User: The target is a carrier domain-containing protein, or possibly one domain of it: MAELTIQDLIDIFNRSNGDQDPVEPTGDPSDVTFAALGFDSLTTLNAVRRIERKHGVELGENVISEARTPRQLLDRVNAALAAA

The starting binder is this nanobody: EVQLVESGGGLVQPGGSLRLSCAASGFTGSVYLGAWFRQAPGKEREGVSGIVLSSDYPYYADSVKGRFTISSDNAKNTVYLQMNSLRPEDTAVYYCARALSPYANIRRAEHYDYWGKGTLVTVSS

A model of the two together, with the target as the first chain:
Amino acid sequence: MAELTIQDLIDIFNRSNGDQDPVEPTGDPSDVTFAALGFDSLTTLNAVRRIERKHGVELGENVISEARTPRQLLDRVNAALAAA
Amino acid sequence: EVQLVESGGGLVQPGGSLRLSCAASGFTGSVYLGAWFRQAPGKEREGVSGIVLSSDYPYYADSVKGRFTISSDNAKNTVYLQMNSLRPEDTAVYYCARALSPYANIRRAEHYDYWGKGTLVTVSS
């Protein structure tokens, strides 16, 4: 069973970034905020909604303010998947 | 009073190196990002490099990747830019900047709260 990874999240965010250049991490992005990686708030919202639709989970209305890094979001997504 | 002071600029030949420093003082809370921007005469200011101060995660503009290295010494409240293999196109006034918010986009100048006055770098034969 494939578990979501930090790179999977970066890939989803890049697909949600419209026509902007993809973010290519130059080191471990796990504890860097999505904003600092170069993703704006609209991209972040779109990526979260894409994850919810694809995996049939709800991440909560406060997910963007509480899961600011790839690690924080990944933990929340994987917890939601386990509860499903 | 918050102050950012750049140093290390000067005249250098193509292929040479310079190390810029940005010493910060007067901050009373956490600072999330440090960055360098530059502006050449007649051109708009552009981002050069940035760093997440808590993790040392770096960002580089494509035009400087592989030639410039950003680093920080948090104990001294100082951010550095090591510039190698300098080209005439790197000639500009270099400005350092800091952003407080973890929601700041490292690439966006308007997200930076504090700016230095700049240091001139001239790359010429």

Which site are we looking at?

Advisor: It comprises the target's loop residues Pro25 to Pro29, Asp31 to Thr33, Gly38 and Arg68, plus the helical Ala35, Ala36 and Leu37. Every structure and binding outcome here is computed rather than measured. Numbering is sequential along each chain, with no antibody scheme. The starting nanobody, our first reference, has no reliable predicted pose.

User: What do Tyr103Asp and Asn105His, in the binder's CDR3, do together?

Advisor: Predicted binding is about the same. A pose does emerge, with Asp103 forming a salt bridge to target Arg68, and His105 resting on target Gly38 and hydrogen-bonding to its backbone. These contacts bring no clear gain, so the reference stays.

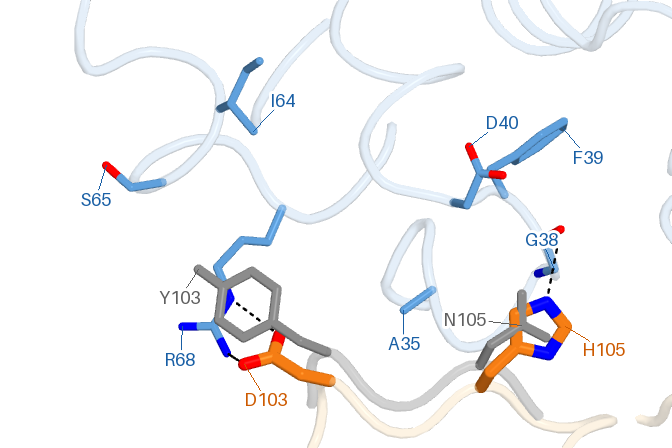
Asn105His and Tyr103Asp near target Gly38 and Arg68, with old side chains in gray, new ones in orange and target residues in blue. Only one of the repeated predictions is pictured each time, with dashes for its possible hydrogen bonds; a bond that most other predictions lack is treated as absent in the text.

User: And Tyr103Lys alone?

Advisor: This variant scores level with the reference. Neither has a dependable pose, so we learn little about a positive charge here, and the change is dropped.

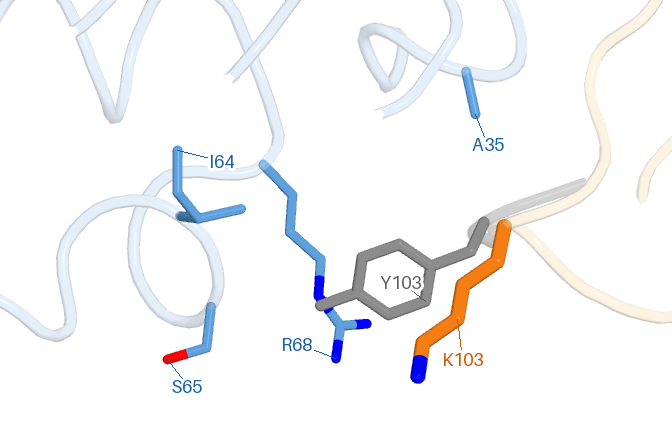
Tyr103Lys with target Ala35, Ile64, Ser65 and Arg68.

User: How about Tyr57Trp in CDR2 with Ala104Gly in CDR3?

Advisor: The pair is expected to hurt and is not kept. One change enlarges an aromatic ring and the other makes the backbone more flexible, but without a trustworthy pose before or after, contacts cannot explain the decline.

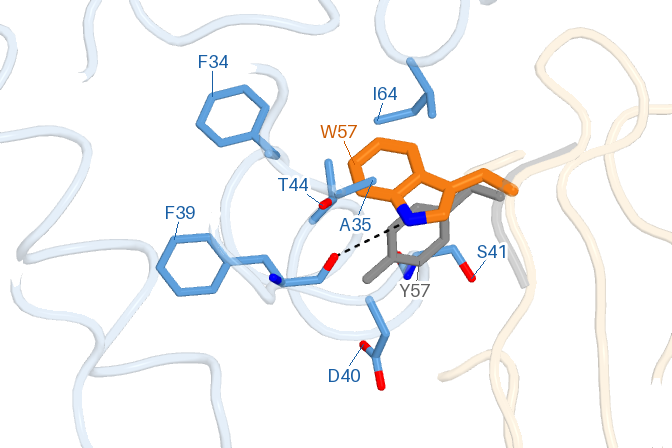
Tyr57Trp near target Phe34, Phe39 and Asp40, with the old binder laid onto the new pose.

User: What does Ile106Leu do in CDR3?

Advisor: Predicted binding is far stronger, and this becomes the reference. The previously unplaced binder now docks, with Leu106 lying against target Ala36 and sharing a backbone-to-backbone hydrogen bond with it. Leucine branches farther from the backbone than isoleucine, which may let the loop approach that small residue closely.

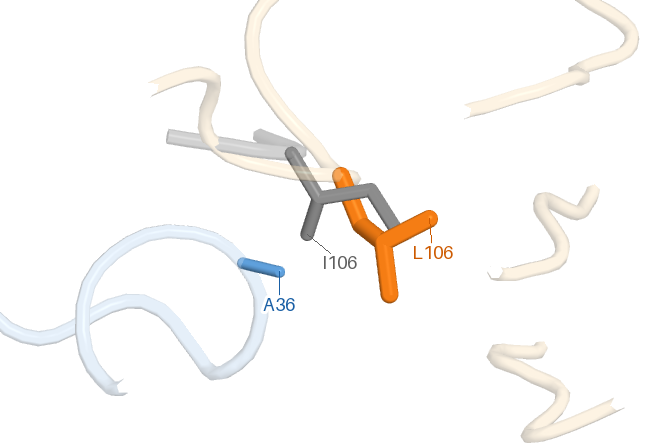
Ile106Leu beside target Ala36.

User: What if we add Ser55Asn in CDR2 and Pro102Leu in CDR3?

Advisor: Predicted affinity is higher, so both are carried forward. Leu102 keeps proline's backbone hydrogen bond to target Thr33 and its contact with Arg68, and now packs against Thr33 too. Ser55 only grazed target Val32, and Asn55 grazes both that and Asp31. Binder Tyr57 loses contact with target Pro25. Leucine's extra packing is a plausible cause, though neither change is tested alone.

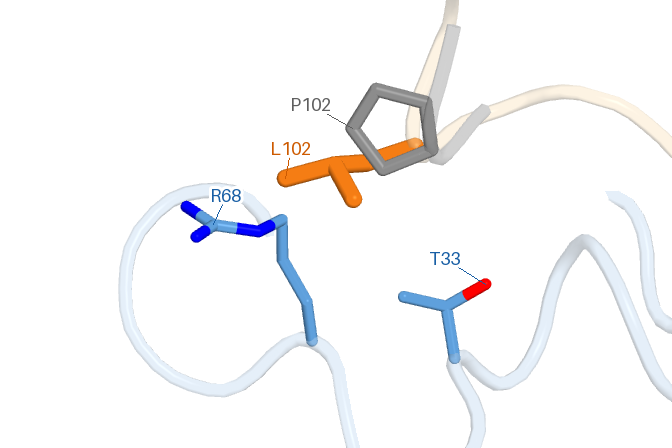
Pro102Leu with target Thr33 and Arg68.

User: How does Ala104Met fare?

Advisor: It is much less likely to bind, by the model, and is discarded. Ala104 makes a backbone-to-backbone hydrogen bond with target Ala36, whereas the methionine variant has no reliable pose. Such close backbone pairing may need a compact residue that holds the loop's shape.

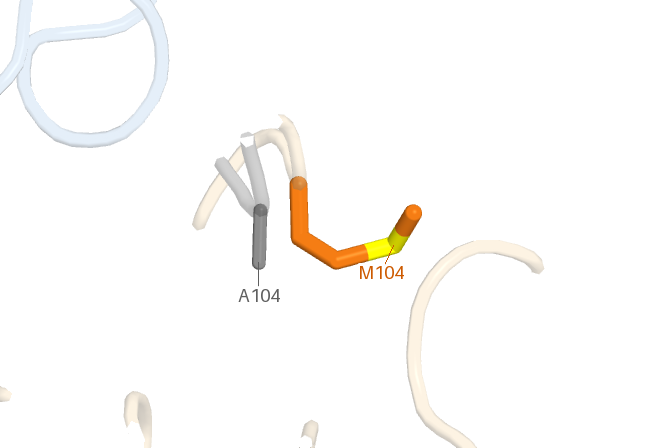
Ala104Met, with no target residue close enough to be drawn.

User: What about Tyr57Arg with the CDR3 changes Asn105Val and Arg107Met?

Advisor: The variant scores far below the reference, which stays. Tyr57 hydrogen-bonds to the backbone of target Thr26 and lies against Gly27, Asp28, Pro29, Val32 and Leu37. Binder Asn105 and Arg107 only brush the stretch from target Ala35 to Gly38. After the changes, docking is uncertain. Losing tyrosine's broad ring is an obvious suspect, but the other changes could contribute.

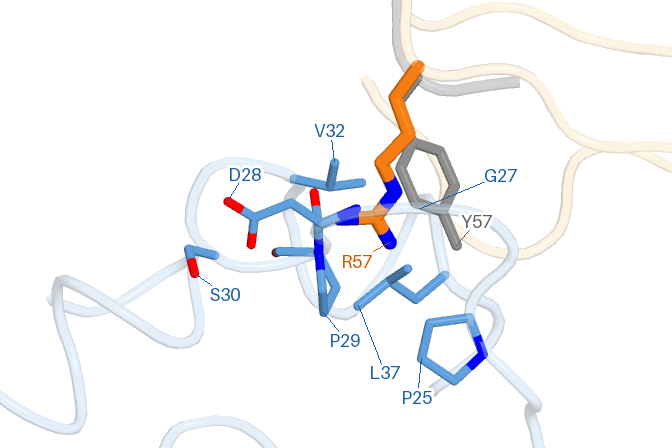
Tyr57Arg near target Gly27, Pro29, Val32 and Leu37, with the variant laid onto the earlier design's pose.

User: And Pro58Met in CDR2 with Tyr103Asp?

Advisor: Predicted affinity is essentially unchanged, and neither is adopted. Met58 retains proline's backbone hydrogen bond to target Thr26. Asp103 trades tyrosine's packing on target Arg68 for a salt bridge, and binder Asn55 gains a hydrogen bond to the backbone of target Asp31. Exposed polar bonds compete with water, which may limit their value.

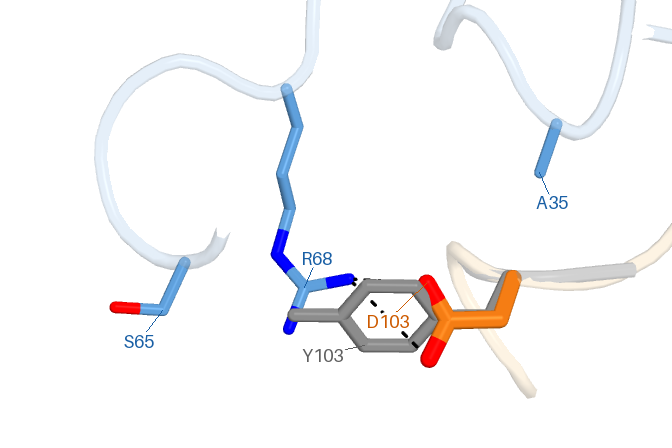
Tyr103Asp with target Ala35, Ser65 and Arg68.

User: What happens with Tyr32Asp in CDR1 plus Ala104Leu?

Advisor: These are expected to hurt badly, so the reference stands. Binder Tyr32 packs on target Thr33 and hydrogen-bonds to its side chain and backbone, while Ala104 pairs with target Ala36. The variant has no convincing pose. Aspartate may be too short to replace tyrosine and leucine too bulky to replace alanine, but their effects cannot be separated.

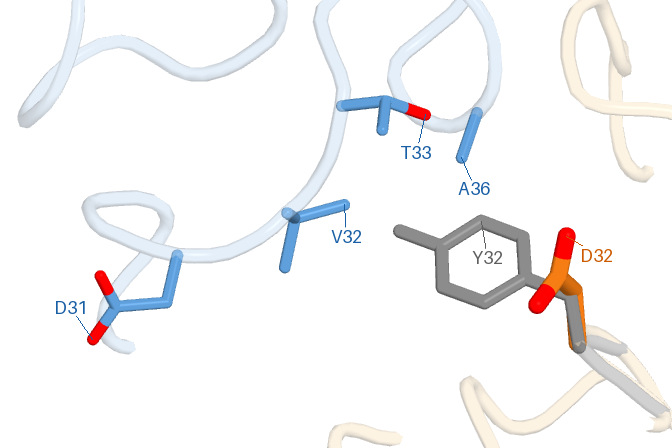
Tyr32Asp near target Asp31, Thr33 and Ala36, with the variant laid onto the earlier design's pose.

User: What about Tyr32Phe by itself?

Advisor: Predicted binding is much weaker, and tyrosine stays. Phenylalanine loses the hydrogen bonds and packing with target Thr33 and rests on Ala36 instead. Binder Val52 also stops packing on target Val32, as does binder Leu102 on Thr33. Only a hydroxyl has been removed, which suggests that it anchors the ring and helps seat the neighboring loops.

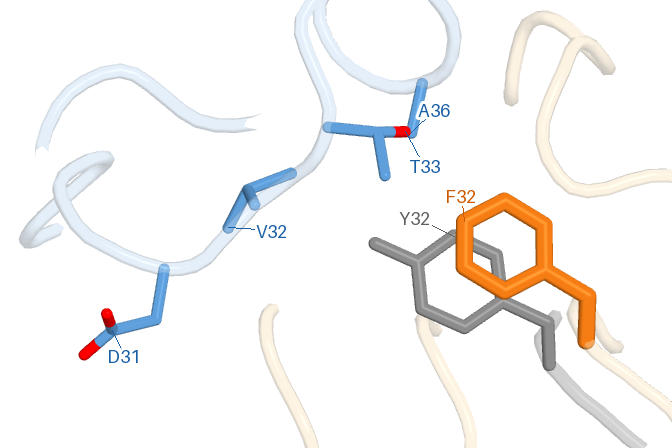
Tyr32Phe with target Asp31, Val32, Thr33 and Ala36.

User: How do Asn105Leu and Arg107Asn compare?

Advisor: Together they score far below the reference and are set aside. Asn105 makes only glancing contact with target Ala35, Ala36 and Gly38, and Arg107 with Leu37 and Gly38, yet the variant can no longer be placed reliably. Such light contacts do not explain the loss; perhaps these residues support CDR3's shape.

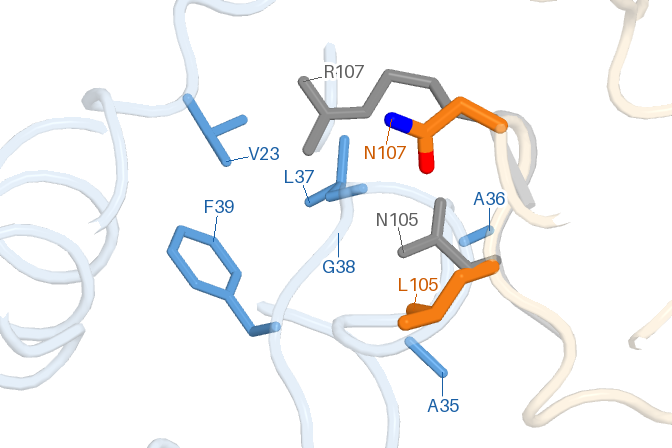
Asn105Leu and Arg107Asn near target Ala35 to Phe39, with the variant laid onto the earlier design's pose.

User: And Pro58Asn?

Advisor: The variant is about as likely to bind, by the model, so the reference is unchanged. Asn58 preserves the hydrogen bond to target Thr26, though binder Val52 loses its packing on target Val32. That bond uses the binder's backbone, which may be why different side chains can serve.

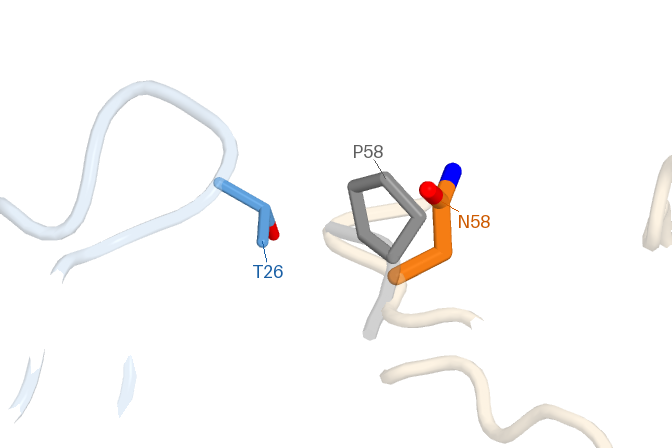
Pro58Asn beside target Thr26.

User: What comes of combining Tyr57Asn, Pro58Glu and Ala104Gly?

Advisor: Predicted affinity is far lower, and none is kept. Tyr57 and Pro58 held target Thr26, and Ala104 held target Ala36, but now no pose is dependable. Asparagine offers less packing surface, glutamate adds charge near an acidic loop, and glycine may loosen CDR3. Any of these could be responsible.

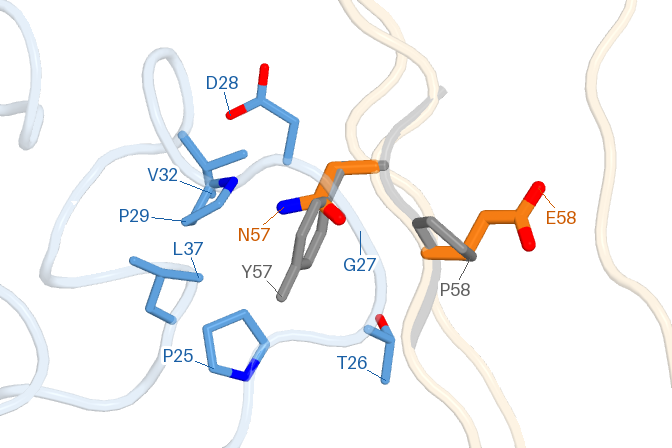
Tyr57Asn and Pro58Glu near target Pro25 to Pro29, with the variant laid onto the earlier design's pose.

User: What does Ala104Pro do alone?

Advisor: It is expected to hurt greatly, and alanine remains. The pose, including the backbone bond to target Ala36, is no longer supported. Proline lacks an amide hydrogen and restricts backbone angles, so this position probably needs suitable geometry as well as small size.

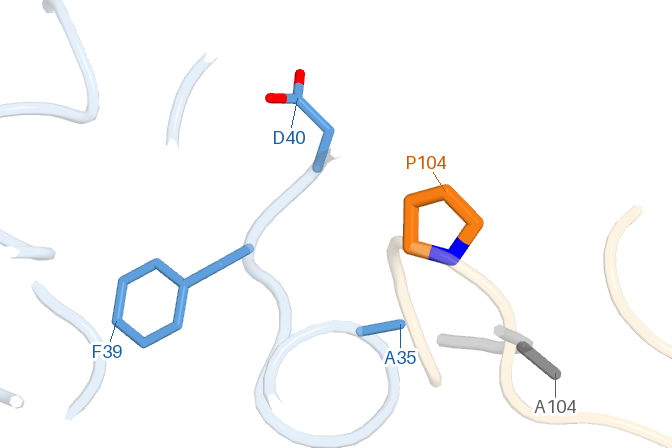
Ala104Pro near target Ala35, Phe39 and Asp40, with the variant laid onto the earlier design's pose.

User: How about Val31Pro in CDR1 with Pro58Asn and Tyr103Asp?

Advisor: This variant scores above the reference and replaces it. Binder position 31 has no steady target contact before or after. Asn58 keeps the bond to target Thr26, and Asp103 swaps packing on Arg68 for a salt bridge. Binder Asn55 gains a hydrogen bond to target Asp31's backbone, while binder Val52 loses its packing on target Val32. Pro31 might stiffen CDR1, but although the other changes appeared in neutral variants, the gain could depend on the combination.

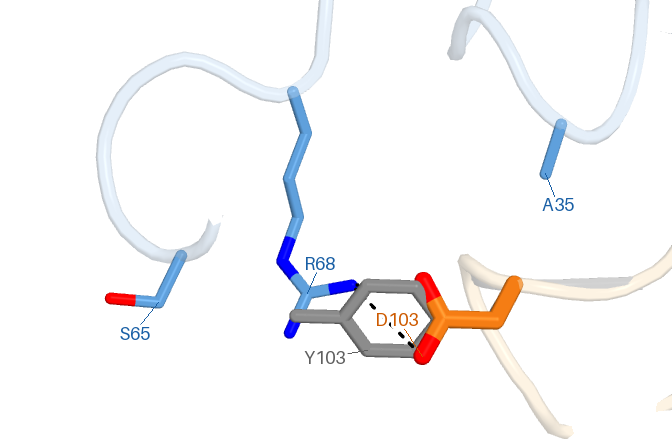
Tyr103Asp with target Ala35, Ser65 and Arg68.

User: From there, what do Tyr57Trp, Asp103Tyr and Asn105Val do?

Advisor: Predicted binding is far weaker, so they are rejected. In the reference, Tyr57 hydrogen-bonds to the side chain and backbone of target Thr26, Asp103 pairs with Arg68, and Asn105 brushes the region around Ala36. The variant has no settled pose. Tyr103 was tolerated earlier, which points toward the larger ring at 57 or valine at 105 without singling out either.

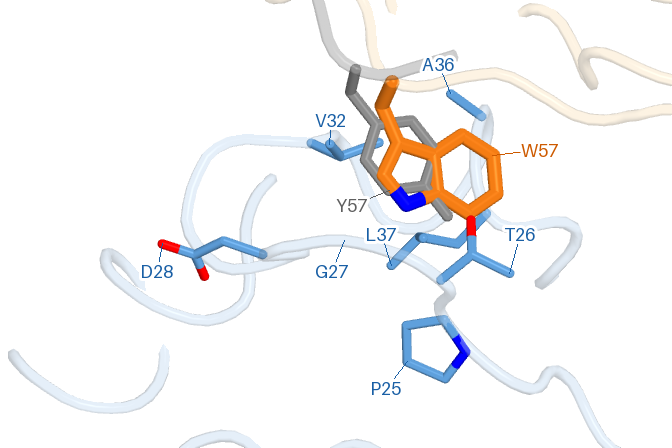
Tyr57Trp with target Thr26, Gly27, Asp28, Val32 and Leu37.

User: And Tyr57Gly with Asp103Asn?

Advisor: The model makes this variant much less likely to bind, and the reference holds. Glycine removes the ring that lay against target Gly27, Asp28, Val32 and Leu37, while asparagine removes the charge that paired with Arg68. No reliable docking remains. Since earlier references managed without the salt bridge, the missing ring seems the likelier cause.

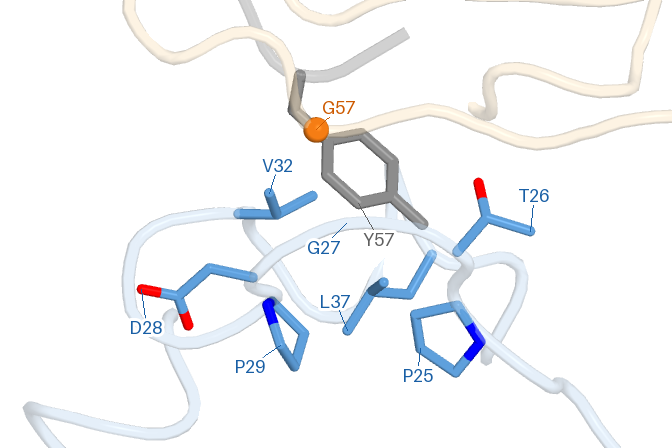
Tyr57Gly with target Pro25 to Pro29, Val32 and Leu37.

User: What about Tyr57Phe with Leu106Trp?

Advisor: Predicted affinity is much lower, and neither is retained. Tyr57's bonds to target Thr26 and Leu106's contacts with Ala36 give way to an uncertain pose. Phenylalanine lacks the hydrogen-bonding hydroxyl, and tryptophan may be too large to sit beside Ala36. Either could account for the result.

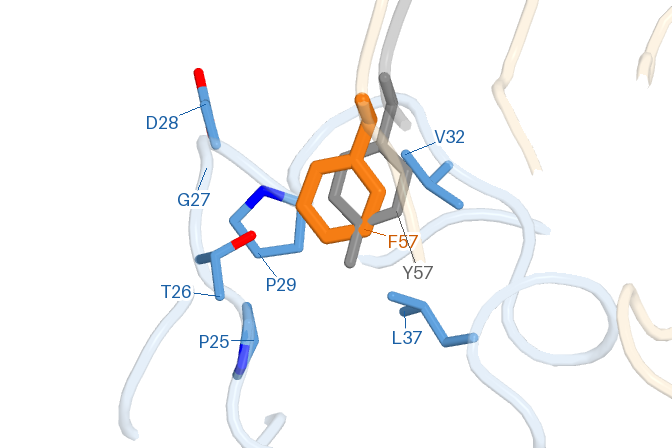
Tyr57Phe with target Pro25 to Pro29, Val32 and Leu37.

User: Which design is best overall?

Advisor: It carries Val31Pro, Ser55Asn, Pro58Asn, Pro102Leu, Tyr103Asp and Ile106Leu. Its predicted binding is far stronger than the starting nanobody's, and its interface is modelled with confidence.

Its sequence is: EVQLVESGGGLVQPGGSLRLSCAASGFTGSPYLGAWFRQAPGKEREGVSGIVLSNDYNYYADSVKGRFTISSDNAKNTVYLQMNSLRPEDTAVYYCARALSLDANLRRAEHYDYWGKGTLVTVSS

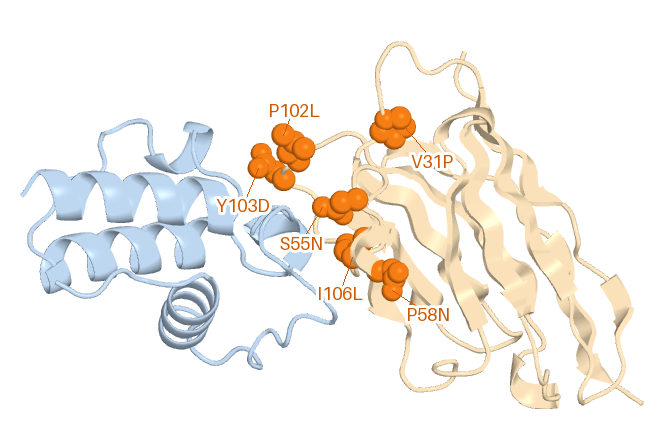
The whole final complex, with the target in pale blue, the binder in pale orange and side chains that differ from the start as orange spheres.

User: So what does this target want from a binder?

Advisor: The predictions favor a CDR3 that pairs backbone to backbone with target Ala36, using alanine at binder position 104 and leucine at 106. They also favor tyrosine at 32, whose hydroxyl appears to secure target Thr33, and at 57, bonding to Thr26 and covering the nearby loop, Val32 and Leu37. Every replacement of Tyr57 fares worse, though always alongside other changes.

Around that core, binder Leu102 packs on target Thr33 and Arg68, Asp103 complements Arg68's charge, and Asn55 reaches Asp31's backbone, although none has a benefit shown in isolation. Binder position 58 bonds through its backbone and accepts proline, methionine or asparagine.

The predictions argue against losing either tyrosine, placing bulky residues or proline at 104, or returning to isoleucine at 106. Glycine at 104, tryptophan at 106, valine or leucine at 105, and replacements for Arg107 also warrant caution, since they appear only in combinations with weaker predicted binding.